# Side-Chain Replacements at the Interface of a Nanobody and an Adenine-Specific DNA Methyltransferase

## The target surface

The surface covered by the binder is mostly helical, with exposed aromatic and aliphatic side chains bordered by acidic ones. It belongs to a site-specific, adenine-specific DNA methyltransferase from Methanoculleus chikugoensis, or possibly to one domain of it. The binder is a nanobody, a single antibody domain that contacts its target mainly through the loops CDR1, CDR2 and CDR3. All structures and binding effects described here come from computation; none has been measured at the bench.

Target sequence: MVNIPIPLEWTNTQDRMVELVGSMLKLHKDLHSAKTDHEKSLIQRRIDATDKRIDQLVYRLYGLTDKEIGIVEGGTK

Starting nanobody sequence: QVQLQESGGGLVQAGGSLRLSCKASGITLRYNPTTWYRQAPGKERELVALILSRGRTVTVDSVKGRFTISRDNVQNTVYLEMNNLKPEDTAVYYCNALDLELMEMYWGQGTQVTVSS

Here is the predicted structure of the unmutated complex.
């Protein structure tokens, strides 16, 4: 069962989300292939940053306000 | 084929508790956001809680402190623990998952929660 339409913001953010998810997939492949702790650390920082960008788009797709996002980020465990 | 199966709804007295479950197949909830929505009669469907792939959660003000969203990655199941239930929480509750790779949303069939005074 599902008849609920996708939020309007979907079309505005879809191409950006596809790009970020593609980047994330490449970063995880790079992490797997990395040979030094230094390389792994740099790649992990990029993964973390990219994941944060993905989260921001997810918040927009679901119509969450800056207030709701701020409250959660301060209280998430 | 993606399927989301909600369970755990029912009739409960005000002040009581319920735990809803959303078991998924065909989509891995560890990597994809999952959301609970609810729809009361005559009202628009509204977001209640969201859990992100990394485990961060969002809960709307009307249920903050009473509802908790969580995920079991081994069972591929997301939960909504509802405490101190009020008559205004009466609604059909829907599970939603977003496949980030395909950019497709999936919905469960809904489970009825009825809170009597």
């Amino acid at each position: 069962m599902v008849n609920i339409p996708i939020p309007l913001e979907w079309t505005n953010t879809q191409d950006r989300m596809v790009e970020l998810v593609g980047s994330m997939l490449k970063l995880h492949k790079d992490l797997h292939s990395a040979k030094t702790d230094h390389e792994k650390s740099l790649i992990q920082r990029r993964i973390d940053a990219t994941d944060k960008r993905i989260d921001q788009l997810v918040y927009r797709l679901y119509g969450l306000t800056d207030k709701e996002i701020g409250i959660v980020e301060g209280g998430t465990k | 084929q993606v399927q989301l199966q909600e369970s755990g709804g029912g009739l409960v007295q005000a002040g009581g508790s319920l735990r809803l479950s959303c078991k998924a197949s065909g989509i891995t909830l560890r990597y994809n956001p999952t959301t609970w929505y609810r729809q009361a009669p005559g009202k628009e469907r509204e977001l209640v809680a969201l859990i992100l792939s990394r485990g961060r959660t969002v809960t709307v003000d009307s249920v903050k402190g009473r509802f908790t969203i969580s995920r079991d990655n081994v069972q591929n199941t997301v939960y909504l623990e509802m405490n101190n239930l009020k008559p205004e929480d009466t609604a059909v509750y829907y599970c939603n998952a977003l496949d980030l790779e395909l950019m497709e949303m999936y919905w469960g069939q809904g489970t009825q929660v009825t809170v009597s005074s």

Residues are numbered sequentially along each chain as shown. In the starting model, nanobody CDR2 lies over target residues Asp51, Asp55, Val58 and Tyr59, while CDR3 reaches target Trp10, Gln14, Met17, Leu61 and Tyr62. Each design below is compared with the reference, the best-ranked sequence so far, which at first is the starting nanobody.

## CDR2 and CDR3 across the helices

The first design combines L50G in CDR2 with E101H in CDR3. In the reference, nanobody Leu50 packs against target Val58 and Tyr59, whereas Glu101 has no lasting contact. The pair is predicted to be strongly deleterious, and the reference stays. Neither new residue is placed reliably by the model. Glycine has no side chain to replace leucine's nonpolar contacts, which may contribute, but the two effects cannot be separated here.

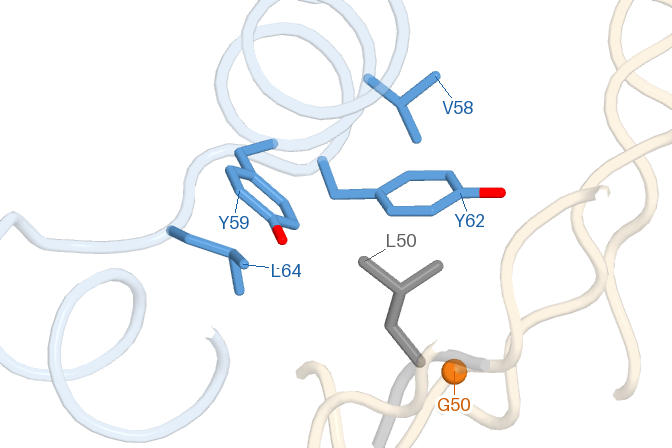
Close-up of L50G, with the old side chain in gray, the new residue in orange and target residues Val58, Tyr59, Tyr62 and Leu64 in blue. Here and below, any dashes link polar atoms that lie close in one sampled model; the discussion ignores those that don't recur across predictions.

R56S changes a CDR2 arginine that forms a salt bridge with target Asp55. The replacement is predicted to be neutral, and the reference is kept. Ser56 only grazes target Tyr59. The salt bridge therefore seems to add little to the computed affinity in this setting.

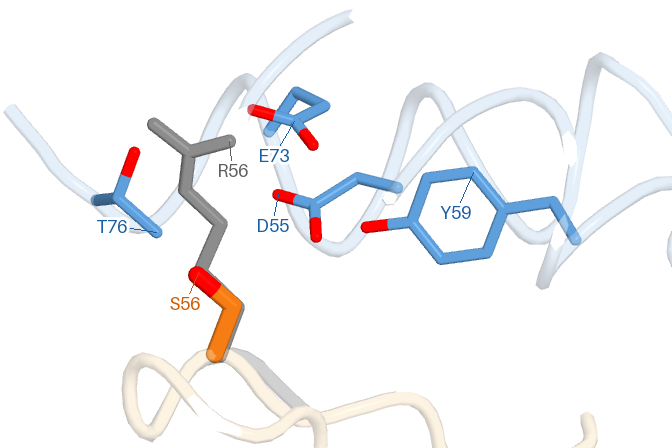
Close-up of R56S with target residues Asp55, Tyr59, Glu73 and Thr76.

E101T returns to the CDR3 position that lacks a steady partner on the target. Predicted binding is essentially unchanged, so the reference stands. Thr101 makes slight contact with target Val21, while the salt bridge between nanobody Arg56 and target Asp55 disappears from the model. With so little contact before or after, position 101 appears tolerant of this change.

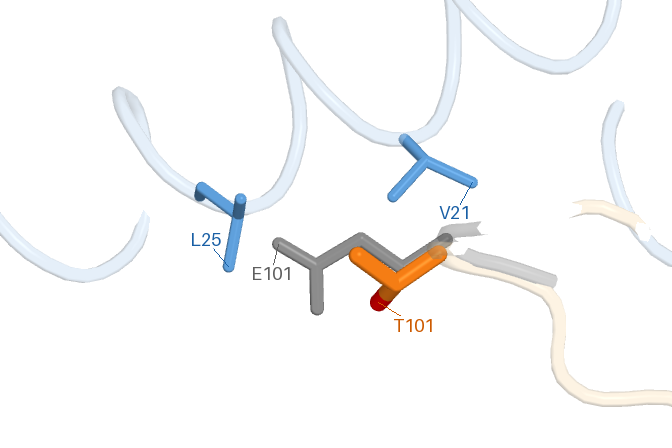
Close-up of E101T with target residues Val21 and Leu25.

L100T alters a CDR3 leucine that packs against target Met17. The design is expected to bind about as well as the reference, which is retained. Thr100 still packs against Met17, although the Arg56 salt bridge to Asp55 is again absent. The preserved Met17 contact probably offsets the loss of nonpolar surface.

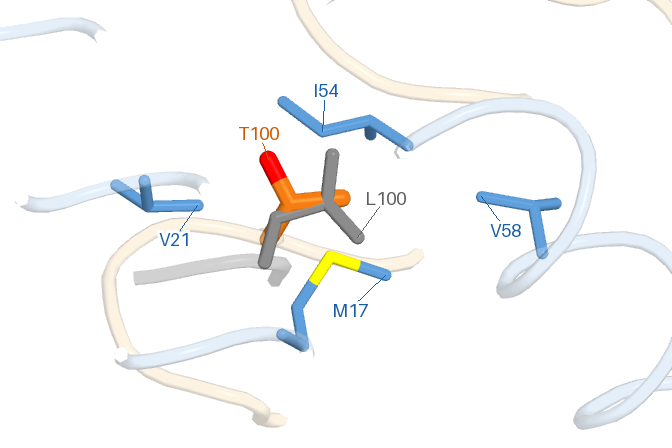
Close-up of L100T with target residues Met17, Val21, Ile54 and Val58.

## The CDR2 leucines

L50W puts a large aromatic side chain where nanobody Leu50 meets target Val58 and Tyr59. This replacement, made alone, is expected to reduce affinity, and the reference is unchanged. Trp50 has no reliable position in the model. Tryptophan is much bulkier than leucine, so crowding is a plausible cause.

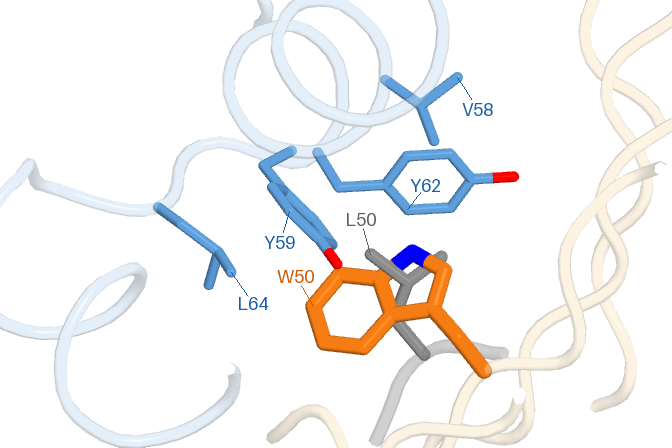
Close-up of L50W with target residues Val58, Tyr59, Tyr62 and Leu64.

L52F concerns the neighboring CDR2 leucine, which packs against target Asp55, Val58 and Tyr59. The modelled interface deteriorates, and the reference remains in place. Phe52 is not positioned with confidence, so its contacts cannot explain the result; the added bulk of the ring may be poorly accommodated.

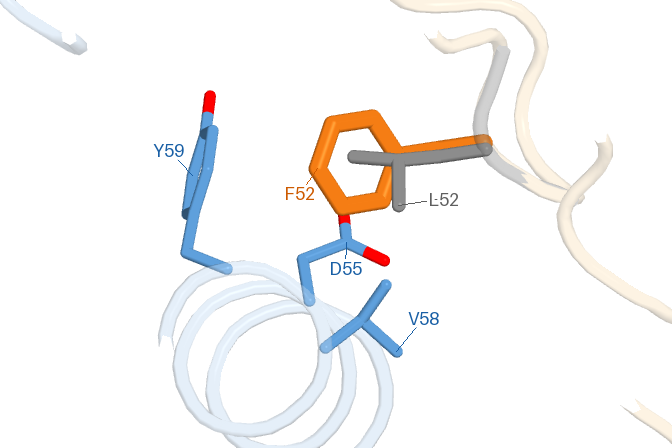
Close-up of L52F with target residues Asp55, Val58 and Tyr59.

## CDR3 positions 98 and 100

L98F replaces a CDR3 leucine that packs against target Trp10 and Tyr62. The change is predicted to diminish binding, and the reference is kept. Phe98 still meets Trp10 but now packs against Leu61 instead of Tyr62, and the salt bridge between nanobody Asp61 and target Lys67 is lost. The larger aromatic ring may fit this site less well than leucine.

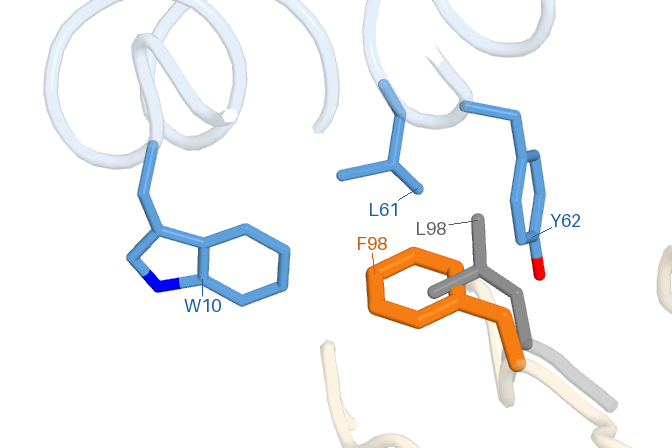
Close-up of L98F with target residues Trp10, Leu61 and Tyr62.

L100I exchanges the leucine facing target Met17 for its isomer, equal in size but branched closer to the backbone. The replacement is predicted to be beneficial, and this design becomes the reference. Ile100 keeps the Met17 contact and adds one with target Val21, even though the Arg56 salt bridge to Asp55 is lost. The extra nonpolar contact is a likely source of the gain.

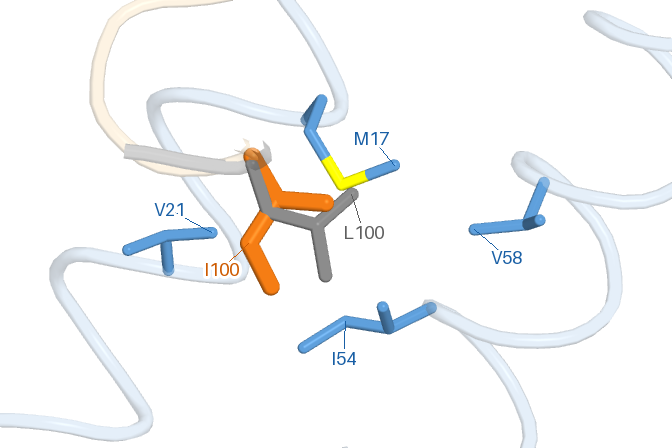
Close-up of L100I with target residues Met17, Val21, Ile54 and Val58.

L98V, now tested with Ile100 present, shortens the side chain that packs against target Trp10 and Tyr62. Predicted binding falls sharply, and the reference does not change. Val98 touches Trp10 and Leu61 but not Tyr62. Nearby, nanobody Met105 trades Tyr62 for Pro7, and Met103 loses Leu61. Valine is probably too small to fill leucine's place.

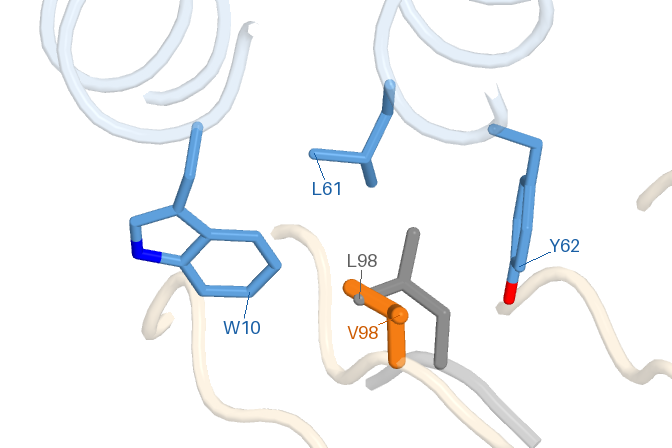
Close-up of L98V with target residues Trp10, Leu61 and Tyr62.

## The acidic patch and the Met103 site

R54T removes a positive charge from CDR2, where nanobody Arg54 packs against target Asp51 and forms a salt bridge with it. The design is predicted to perform much like the reference, which stays. Thr54 still packs against Asp51, and nanobody Tyr37 gains a contact with target Asn3. In this context, the charge at position 54 seems to matter little.

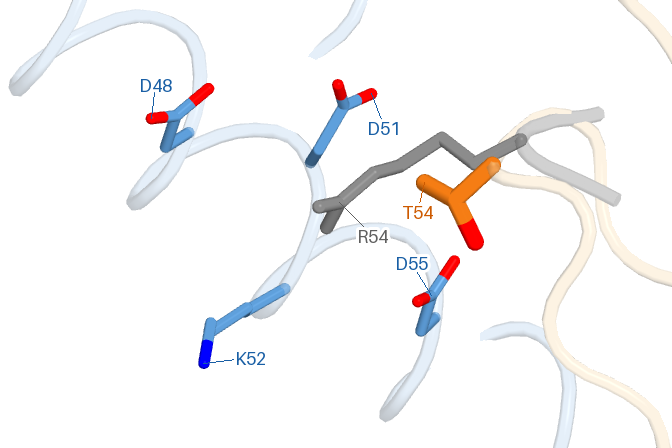
Close-up of R54T with target residues Asp48, Asp51, Lys52 and Asp55.

M103K introduces a charge in CDR3, where nanobody Met103 packs against target Trp10, Gln14, Met17 and Leu61. It is expected to reduce affinity by a wide margin, and the reference is retained. Lys103 has no dependable placement in the model. A charged side chain is likely a poor substitute for methionine beside so many nonpolar groups.

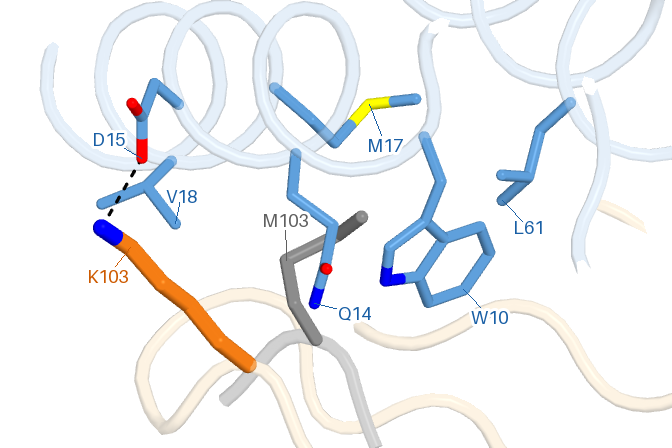
Close-up of M103K with target residues Trp10, Gln14, Asp15, Met17, Val18 and Leu61.

R56H and M103E are made together. In the current reference, nanobody Arg56 forms a salt bridge with target Glu73, and Met103 has the same four partners as before. The pair is predicted to be severely deleterious, leaving the reference as it was. Neither His56 nor Glu103 is confidently placed. A negative charge among the nonpolar partners of Met103 may be costly, but the design does not show how much each replacement contributes.

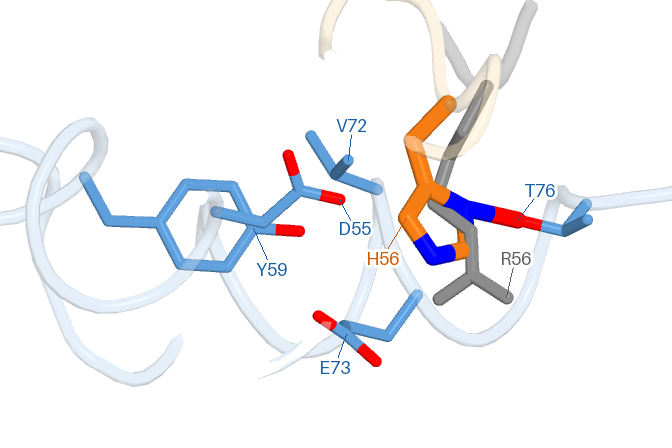
Close-up of R56H with target residues Asp55, Tyr59, Val72, Glu73 and Thr76.

## CDR2 position 58 and CDR3 position 104

V58L lengthens a CDR2 side chain that packs against target Leu64. The modelled interface improves, and the design is carried forward as the new reference. Leu58 keeps Leu64 and also reaches target Glu68, Ile71 and Val72. The side chain of nanobody Arg56 gains hydrogen bonds to the backbone of Val72 and Glu73, while Leu47 and Leu50 give up some contacts. Leucine's greater nonpolar reach probably helps.

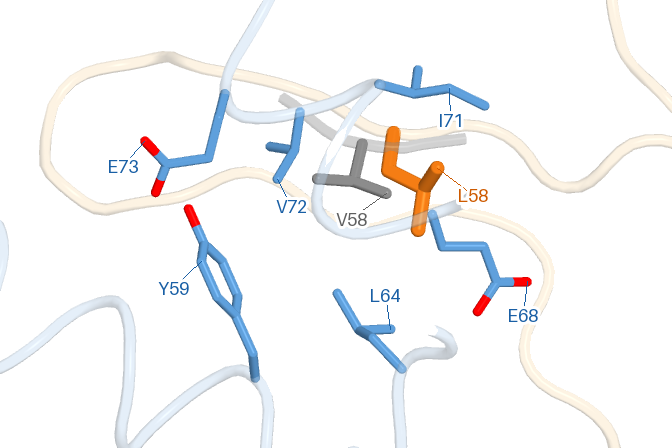
Close-up of V58L with target residues Tyr59, Leu64, Glu68, Ile71, Val72 and Glu73.

E104R reverses the charge of a CDR3 residue that makes only slight contact with target Trp10. The effect is predicted to be neutral, so the reference holds. Arg104 has no steady partner on the target, though nanobody Leu52 picks up a contact with Val72. Position 104 appears to lie outside the main contact area, which would account for its tolerance.

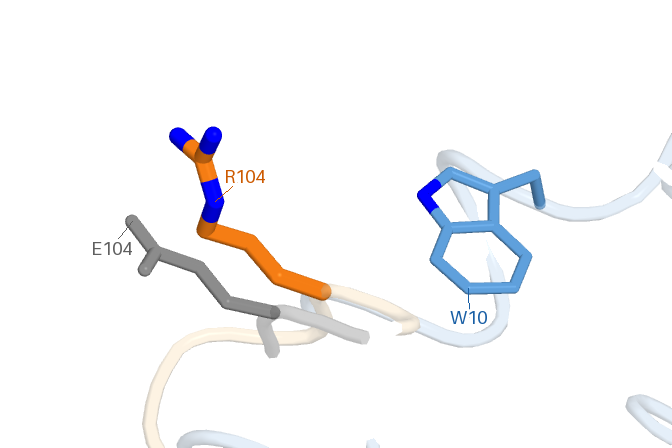
Close-up of E104R with target residue Trp10.

## The CDR3 methionines and Leu98

M103F and M105Q are introduced together. Nanobody Met103 packs against target Trp10, Gln14, Met17 and Leu61, and Met105 against Trp10 and Tyr62. The combination is expected to weaken binding greatly, and the reference stays. The model places neither new side chain reliably. Glutamine's polarity may suit the aromatic partners of Met105 poorly, but the share of each replacement remains unknown.

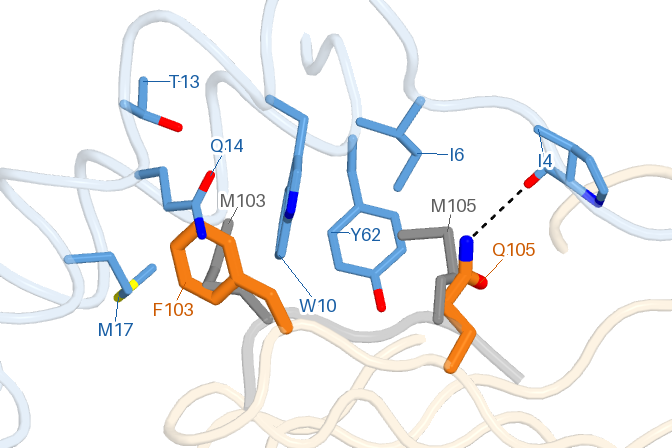
Close-up of M103F and M105Q with target residues Ile4, Ile6, Trp10, Thr13, Gln14, Met17 and Tyr62.

M103S tests a small, polar side chain at position 103 on its own. It is predicted to diminish binding strongly, and the reference is preserved. Ser103 packs only against target Gln14, to which its backbone also hydrogen-bonds; the contacts with Trp10, Met17 and Leu61 are gone. That hydrogen bond apparently does not compensate for the missing nonpolar surface.

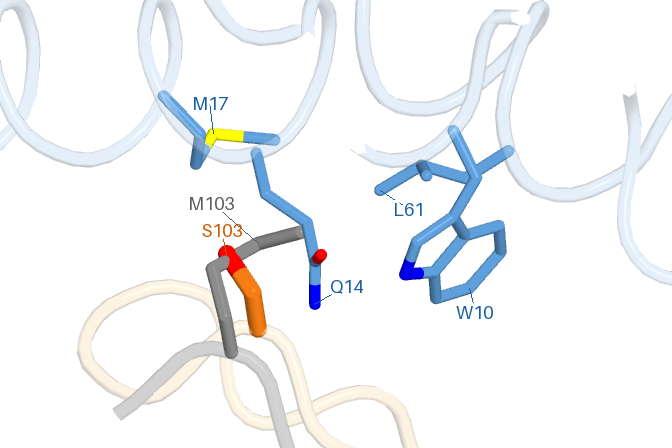
Close-up of M103S with target residues Trp10, Gln14, Met17 and Leu61.

L98F appears again, now alongside Ile100 and Leu58, at the residue that packs against target Trp10 and Tyr62. A large loss of affinity is predicted, and the reference remains. Phe98 retains both partners and adds Leu61, while nanobody Met105 loses Trp10. The contact pattern alone does not explain so large a drop, although the bulk of phenylalanine may again be unfavorable.

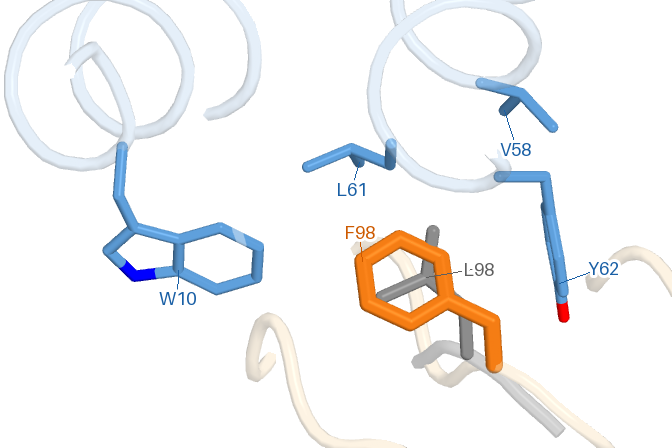
Close-up of L98F with target residues Trp10, Val58, Leu61 and Tyr62.

## CDR2 positions 52 and 53

L52S and S53R alter adjacent CDR2 residues. Nanobody Leu52 packs against target Asp55 and Tyr59, and Ser53 makes only slight contact with Asp51. Together they are predicted to boost binding, and the design becomes the reference. Ser52 hydrogen-bonds to Asp55, while Arg53 forms a salt bridge with Asp51 and packs against Ile54. Nanobody Arg54 also gains a salt bridge with Glu73. Polar and positively charged groups plausibly suit this acidic patch, but the separate contributions are unresolved.

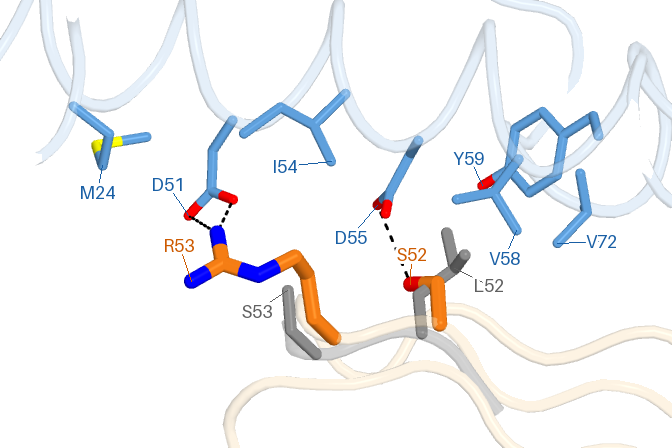
Close-up of L52S and S53R with target residues Met24, Asp51, Ile54, Asp55, Val58, Tyr59 and Val72.

This last reference is the best design overall. It carries L52S, S53R, V58L and L100I, and its predicted binding is much stronger than that of the starting nanobody.

Final nanobody sequence: QVQLQESGGGLVQAGGSLRLSCKASGITLRYNPTTWYRQAPGKERELVALISRRGRTLTVDSVKGRFTISRDNVQNTVYLEMNNLKPEDTAVYYCNALDIELMEMYWGQGTQVTVSS

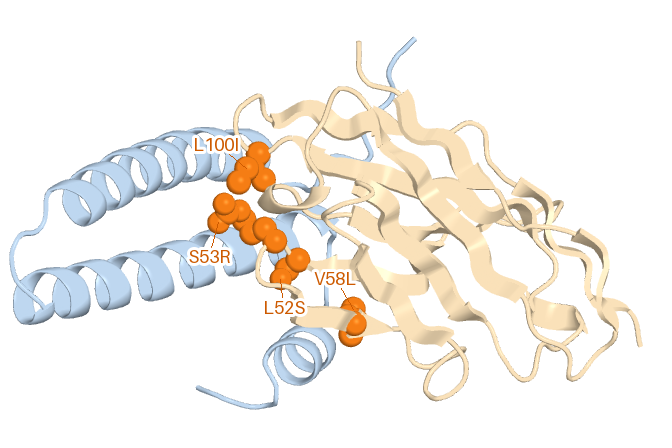
The whole final complex, with the target in pale blue, the nanobody in pale orange and the side chains that differ from the start shown as orange spheres.

## What this target wants from a binder

The predictions favor a nonpolar CDR3 core. Position 103 is best left as methionine: lysine and serine each cause a large predicted loss alone, while glutamate and phenylalanine were tested only in losing pairs. Position 98 favors leucine over both the smaller valine and the larger phenylalanine. At position 100, isoleucine is preferred, though threonine matches leucine there. Met105 is worth keeping as a precaution, since its only replacement came with another.

In CDR2, the predictions favor leucine at position 58, where it reaches target Leu64, Glu68, Ile71 and Val72. Leucine at position 50 is also preferred; tryptophan is unfavorable there, and glycine was tested only in a pair. Near target Asp51, Asp55 and Glu73, serine at position 52 with arginine at 53 is favorable as a combination, whereas phenylalanine at 52 is not.

Not every charge contact pays off. Losing arginine at position 54 or 56 was predicted to be neutral in earlier references, though neither was retested alone after their contacts changed. Positions 101 and 104 tolerate the single replacements tried, so they offer little leverage. What the predictions advise against is charge or lost nonpolar surface at position 103, and poorly matched size at positions 50 and 98.